# Designing a minibinder for a basic patch on a LytTR-type domain

A surface rich in arginine and lysine poses a double chemical problem. Each side chain ends in a positive charge that is costly to remove from water, yet carries it on a hydrocarbon stem that can benefit from burial. The target here, an HTH LytTR-type domain-containing protein from Mogibacterium, presents such a surface at a mostly helical site.

Target sequence: MEKDGNGSKDVIPIITKERYCKIKVDEIEFIEQIESMLHIMTIEHQEYIFRGKIEDIVPIISGKSFYRVMKKLVVNFDNVQNMGKSTMNFVSGITYGIGRNNFLKARRAYKNYLYGYPPFLGREERHGSNVAETFEYQGREEDMEEE

Starting minibinder, 94 residues: SLRRLLRKVRRVYERLKELLSSPEGIKRYAENADAIKTRAFDTFEELADVLRVRDPETYEILDGYLMADPDSYEAVARRDEQAGKVVLERLGNQ

Here is the predicted structure of the unmutated complex.
């Protein structure tokens, strides 16, 4: 039961056998899922590692400044200082390199965020844009060179 | 101007169509993929920025292509080729 009654919780709680603690959402730079573990990096270079999936935290970060770069990586645009040539450069000084297509998409999303458009957490927030996914399937058949 | 952007789109489209027409072309695309992807994306993004106000319907289609999640470099190239084709058919390809 949330005291404020809104979905804008400012923390991600960590409750494990080893520890009870919280991660302030506005201090998060990025969240990476490696196998069954979430790795969360903060602006103070604090790294939190615990069992979980990105889907478990989506309700907490939804509607905020978080953008899903790829299935296993979410970044907080509030803590991105700038975009390099192929990197996301965080306010802490960390640089994170990603593949060219994912970078171009992230750079566009960051530009839109700077213009005041909220970023998307991927498929859940963009399900109405399925035309491109349908094209992708048709493009695979066209890869067989019909002439 | 929109005409200039459409000429850029046509050049991107024709280049991709040529590259994707043969195994040798696909190899050349792969060897220069980052530069080619960046040029195509930048061109389509510049057009999308114009279309957001002037033609929201075409903007949504183009944004869908830009934000798609293809699973290979060849799939990215075919997405970009198809995006160019659709834009030219809707806006200035005759």
């Amino acid at each position: 039961m949330e005291k404020d009654g809104n979905g804008s919780k400012d923390v991600i709680p960590i409750i494990t056998k080893e520890r009870y603690c919280k991660i302030k959402v506005d201090e998060i730079e990025f969240i990476e899922q490696i196998e069954s573990m979430l790795h969360i990096m903060t602006i103070e270079h604090q790294e939190y590692i615990f069992r979980g999936k990105i889907e478990d935290i989506v309700p907490i970060i939804s509607g905020k400044s978080f953008y899903r770069v790829m299935k296993k990586l979410v970044v907080n645009f509030d803590n991105v200082q700038n975009m390099g040539k192929s990197t996301m450069n965080f306010v802490s000084g960390i640089t994170y390199g990603i593949g060219r297509n994912n970078f171009l998409k992230a750079r566009r999303a960051y530009k839109n965020y700077l213009y005041g458009y909220p970023p998307f957490l991927g498929r859940e927030e963009r399900h109405g844009s399925n035309v491109a996914e349908t094209f992708e399937y048709q493009g695979r058949e066209e890869d067989m060179e019909e002439e | 101007s929109l005409r200039r952007l459409l000429r850029k789109v046509r050049r991107v489209y024709e280049r991709l169509k040529e590259l994707l027409s043969s195994p040798e072309g696909i190899k050349r695309y792969a060897e220069n993929a980052d530069a080619i992807k960046t040029r195509a994306f930048d061109t389509f993004e510049e057009l999308a920025d114009v279309l957001r106000v002037r033609d929201p319907e075409t903007y949504e289609i183009l944004d869908g292509y830009l934000m798609a999640d293809p699973d290979s470099y060849e799939a990215v190239a075919r997405r970009d080729e198809q995006a160019g084709k659709v834009v030219l058919e809707r806006l200035g390809n005759q």

All structures and changes in binding described here come from computation, not from experiment.

In the starting model, the binder's second helix lays F41 against target L104, K105 and R108, while its acidic residues D42, E45 and D49 meet the cluster of target R107, R108 and K111. The third helix and the following loop engage target R108 and K105, and the fourth helix reaches target N101. Each candidate is built from, and compared with, the best design so far, called the template.

1. K27E/V50A improves predicted binding. Both positions lie in the binder's second helix, and neither keeps contact with the target before or after substitution. The binder shifts, weakening the contact of its K37 with target R100 and losing those of its V76 and R79 with target N101. These losses do not explain the gain, although a more negative binder may suit a basic site. This candidate becomes the template.

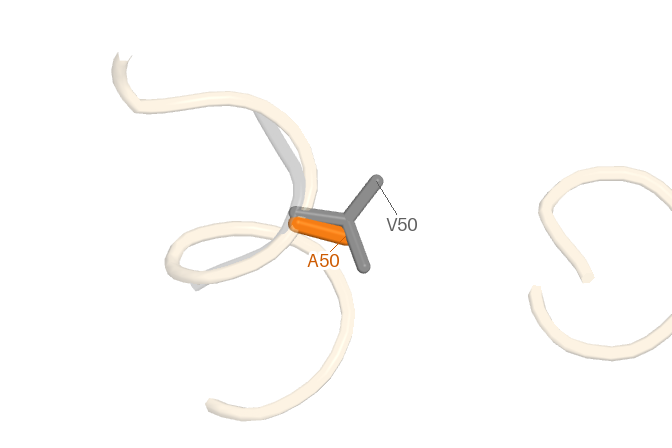
V50A is shown with the old side chain in gray and the new in orange; target residues, blue in close-ups, are too distant to appear here. Only one of the repeated predictions is pictured each time, with dashes for its possible hydrogen bonds; the description keeps to bonds found in a majority of the models.

2. With E45N/V53A, computed binding goes down sharply. In the template, binder E45 forms salt bridges with target R107, R108 and K111, whereas the loop residue V53 has no lasting partner. The candidate cannot be placed reliably on the target, so its new contacts are unknown. Exchanging a carboxylate for a shorter, neutral amide is the likelier cause, though the pair does not isolate it.

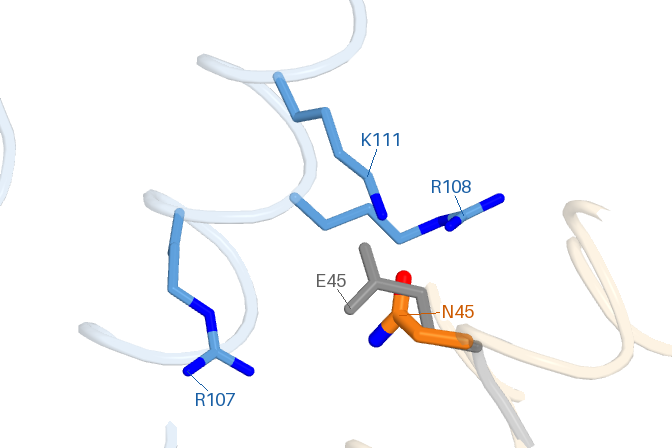
E45N is overlaid on the template's pose beside target R107, R108 and K111.

3. Predicted affinity is far lower for F41A/D42S/R52Q. These second-helix substitutions remove the ring that rests on target L104, K105 and R108, the acid paired with target R107, and the arginine that lies against target Y117. Losing binder R52 might ease repulsion from target R108, but no dependable complex emerges to show such a benefit.

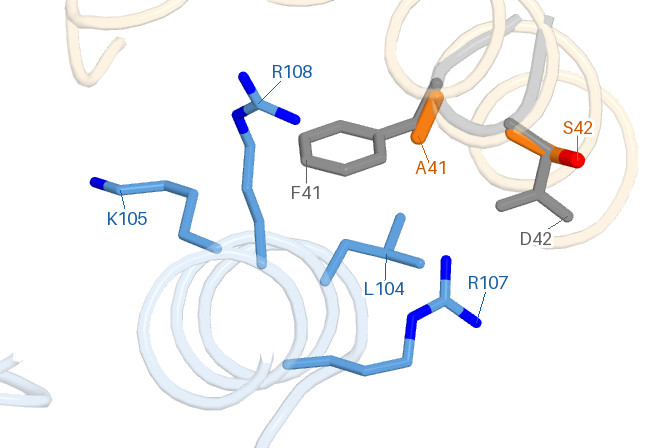
F41A and D42S appear with target L104, K105, R107 and R108.

4. E45R greatly reduces predicted binding. As a lone substitution, it shows that binder position 45 matters in its own right. Glutamate there balances target R107, R108 and K111, while arginine would bring a bulkier, positive group into the same cluster. Lost attraction and added repulsion plausibly explain why the model finds no convincing placement.

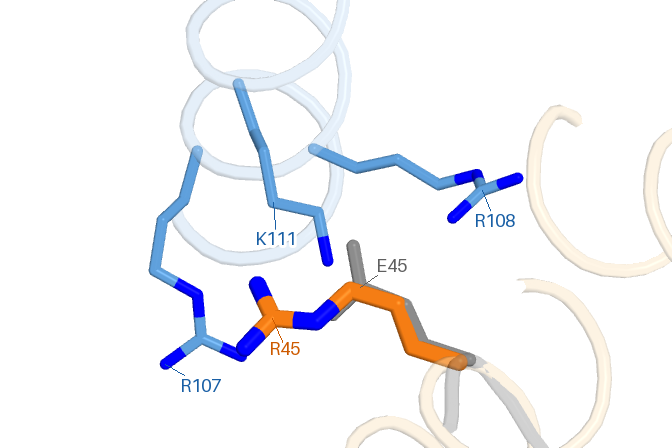
E45R is shown against target R107, R108 and K111.

5. For E45A/V53P/L66Q, computed binding falls steeply. Alanine cannot make the salt bridges of binder E45, and glutamine puts a polar group where L66, in the third helix, leans on target R108. Proline may also constrain the loop at position 53. The bound arrangement is uncertain, and these effects cannot be separated.

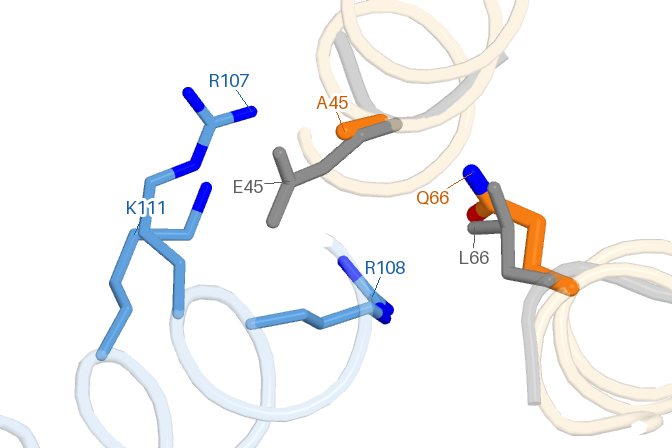
E45A and L66Q are drawn with target R107, R108 and K111.

6. D34S/K37Y/D71L gives much lower predicted affinity. In the template's second helix, D34 rests against target R100 and K37 grazes target R100 and L104, while the binder's loop residue D71 only brushes target M144 and E147. The candidate has no reliable bound model, and such modest contacts do not readily explain so large a loss.

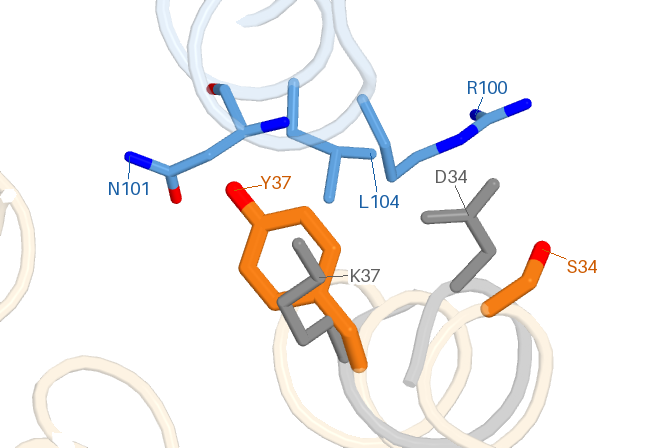
D34S and K37Y appear beside target R100, N101 and L104.

7. With K37M, computed binding goes up. Where the binder's lysine only skims target R100 and L104, methionine settles against R100. It offers similar reach without a positive charge, which probably makes it a better neighbor for arginine. The binder also shifts, so that its V76 again meets target N101 and its R79 regains a hydrogen bond to that residue. K37M joins the template.

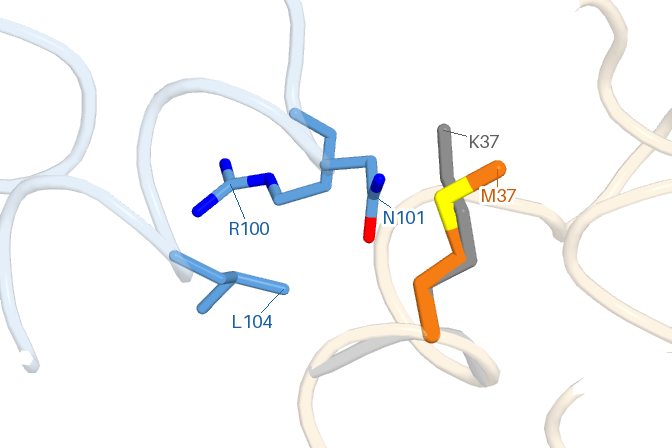
K37M is shown with target R100, N101 and L104.

8. Predicted affinity is higher for P70V/R79K/Q82R. Binder loop position 70 stays in glancing contact with target N101. In the fourth helix, K79 only brushes N101 where arginine made a hydrogen bond, and position 82 has no steady partner in either form. The binder moves again, and target K105 loses its salt bridge to binder D69 and its hydrogen bond to the backbone of binder M67. The contacts do not account for the gain. All three substitutions enter the template.

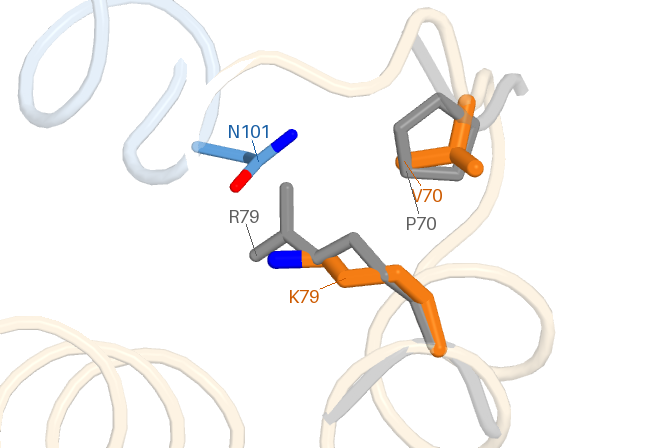
R79K and P70V are drawn near target N101.

9. T38V/F41Y/D63F strongly reduces predicted binding. Binder T38 lies at the fringe of target R100 and L104, but the other positions are central. Tyrosine adds a hydroxyl to the ring seated against target L104, K105 and R108, and phenylalanine at 63 removes the third helix's salt bridge to R108. Either could be costly, and there is no trustworthy complex to decide between them.

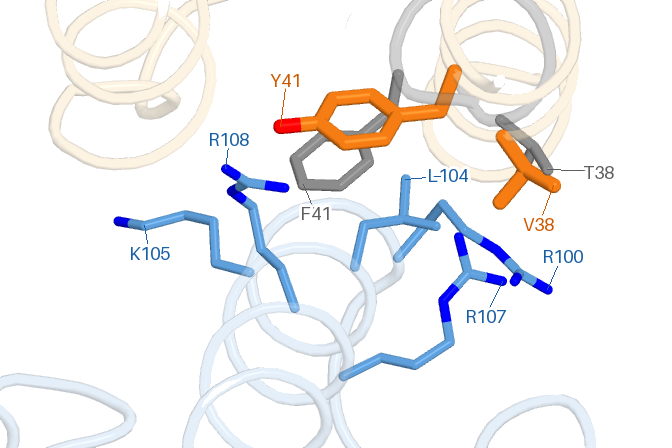
F41Y and T38V appear with target R100, L104, K105, R107 and R108.

10. Computed binding drops sharply with E45F/D69N/V76F. An uncharged ring replaces the binder glutamate that pairs with target R107, R108 and K111. The binder also loses a loop charge near target K105 and gains bulk where V76 meets target N101. Its placement becomes doubtful, consistent with a need for E45, although the other substitutions may contribute.

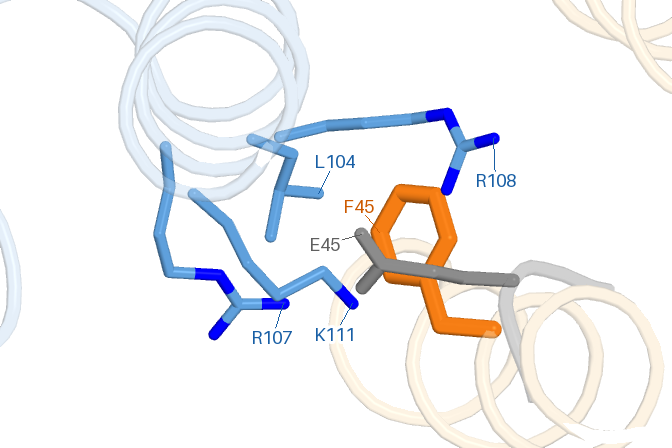
E45F is shown beside target L104, R107, R108 and K111.

11. For D42A/E45D/D63S, predicted affinity is far lower. The binder gives up the acids at 42 and 63, which pair with target R107 and R108 respectively. Aspartate preserves the charge at 45 but is one methylene shorter, and may not span the basic cluster. Without a credible bound structure, lost charge cannot be distinguished from lost reach.

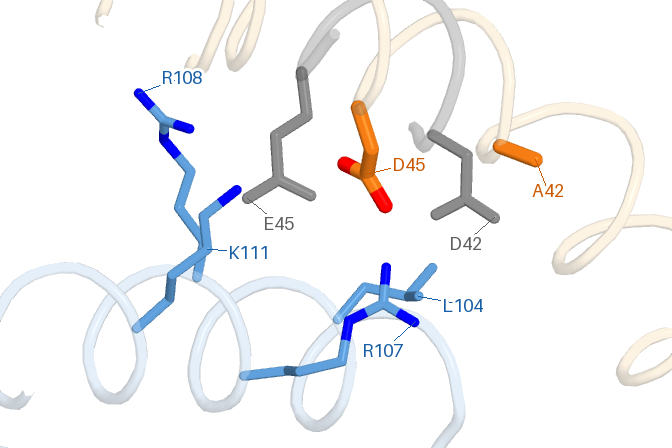
E45D and D42A are drawn with target L104, R107, R108 and K111.

12. D49E/D63F leaves predicted binding greatly reduced. In the template's second helix, D49 forms salt bridges with target R108 and K111, and binder D63 also pairs with R108. Lengthening one acid and replacing the other with a ring may disrupt the network around that arginine, though the new geometry is unresolved.

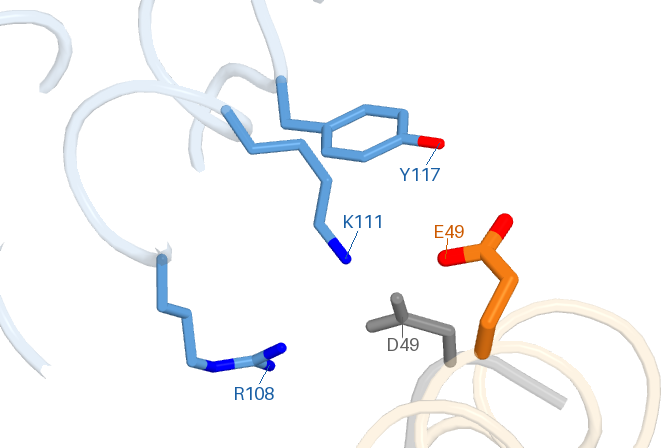
D49E appears with target R108, K111 and Y117.

13. With D34K/E45D/A68W, computed binding goes down steeply. Lysine brings a positive charge to the contact with target R100, and the acid at binder position 45 is again shortened. Tryptophan may crowd the loop where the backbone of binder A68 hydrogen-bonds to target K105. Any of these could explain why the candidate finds no well-defined position.

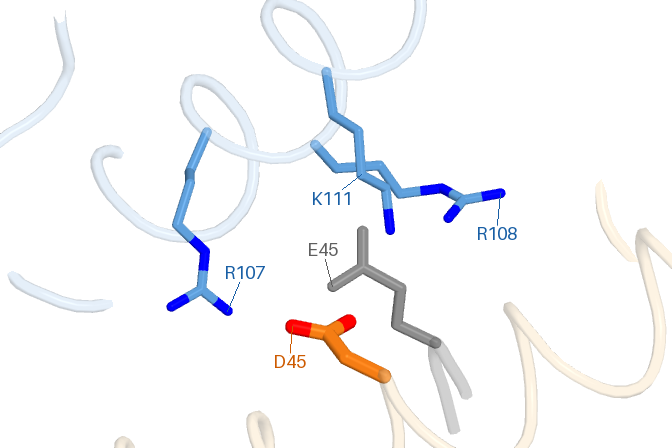
E45D is shown against target R107, R108 and K111.

14. Predicted affinity is much lower for D34E/M37L/D69Q. In the template, D34 and M37 both lie against target R100, M37 also reaches target N101, and D69 only grazes target K105. The substitutions look mild, yet the model cannot settle on a complex. Branched leucine may fit less well than flexible methionine, but the longer acid or the lost charge could equally matter.

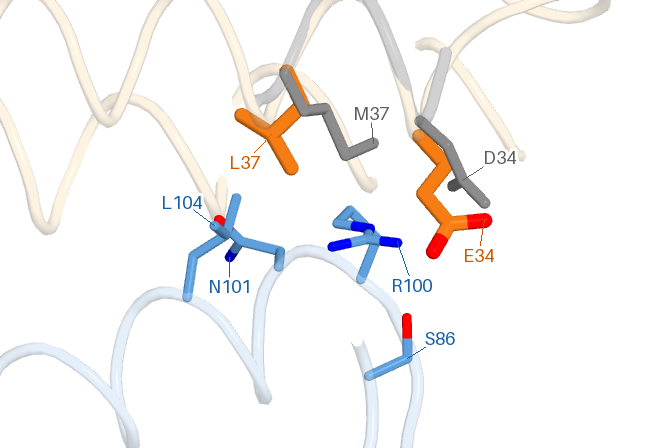
M37L and D34E are drawn with target S86, R100, N101 and L104.

15. M67W sharply reduces predicted binding. The template's M67, in the third helix, nestles against target Y67, K105 and R108. Methionine can bend to fit among these side chains, whereas the rigid indole of tryptophan is probably too large. No reliable complex confirms a clash, but the loss belongs to this substitution alone.

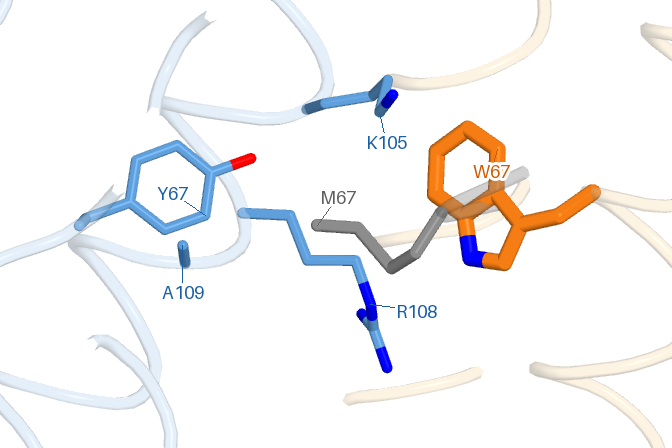
Binder M67W appears with target Y67, K105, R108 and A109.

16. For D49E/V70T, computed binding falls far below that of the template. Binder V70 makes only slight contact with target N101, whereas D49 pairs with target R108 and K111. Both candidates containing D49E lack a dependable placement, which suggests that side-chain length matters here, although neither tests it alone.

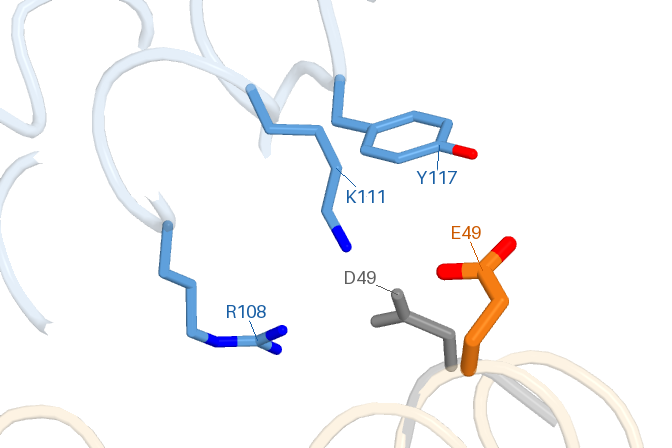
D49E is shown beside target R108, K111 and Y117.

The best design is candidate 8, which carries K27E/K37M/V50A/P70V/R79K/Q82R relative to the start. Its predicted binding is greatly improved over that of the starting design, and its interface is modelled with confidence.

Final sequence: SLRRLLRKVRRVYERLKELLSSPEGIERYAENADAIMTRAFDTFEELADALRVRDPETYEILDGYLMADVDSYEAVARKDERAGKVVLERLGNQ

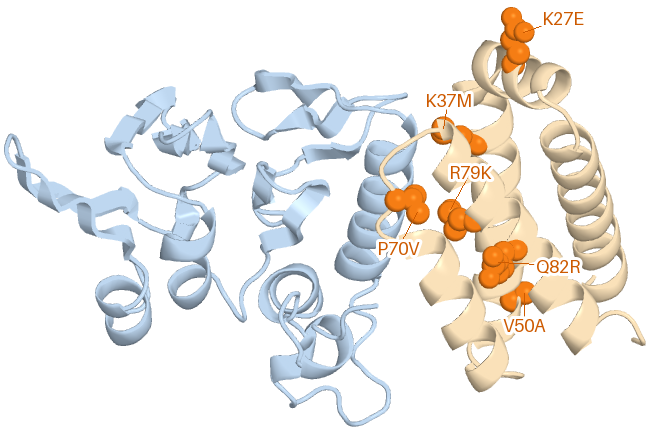
The final complex has the target in pale blue, the binder in pale orange, and the side chains that differ from the start as orange spheres.

The predictions favor a binder that meets the target's charged tips with acids and their stems with nonpolar side chains. Glutamate at binder position 45 faces target R107, R108 and K111, supported by aspartates at 42, 49 and 63 and by a hydrogen bond from binder Y59 to R108. Binder F41, L66 and M67 cover the surface formed by target L104, K105 and R108, and the backbone of binder A68 holds K105. Toward the edge, methionine is preferred to lysine at binder position 37, beside target R100, while binder V76 meets target N101.

The clearest things to avoid are charge reversal at 45 and tryptophan at 67, each of which greatly lowers predicted affinity alone. Evidence from combined substitutions also argues, less directly, against removing the interface acids, changing their length or replacing F41. Every gain in predicted binding leaves these central side chains in place and comes from substitutions at the rim of the interface or beyond it.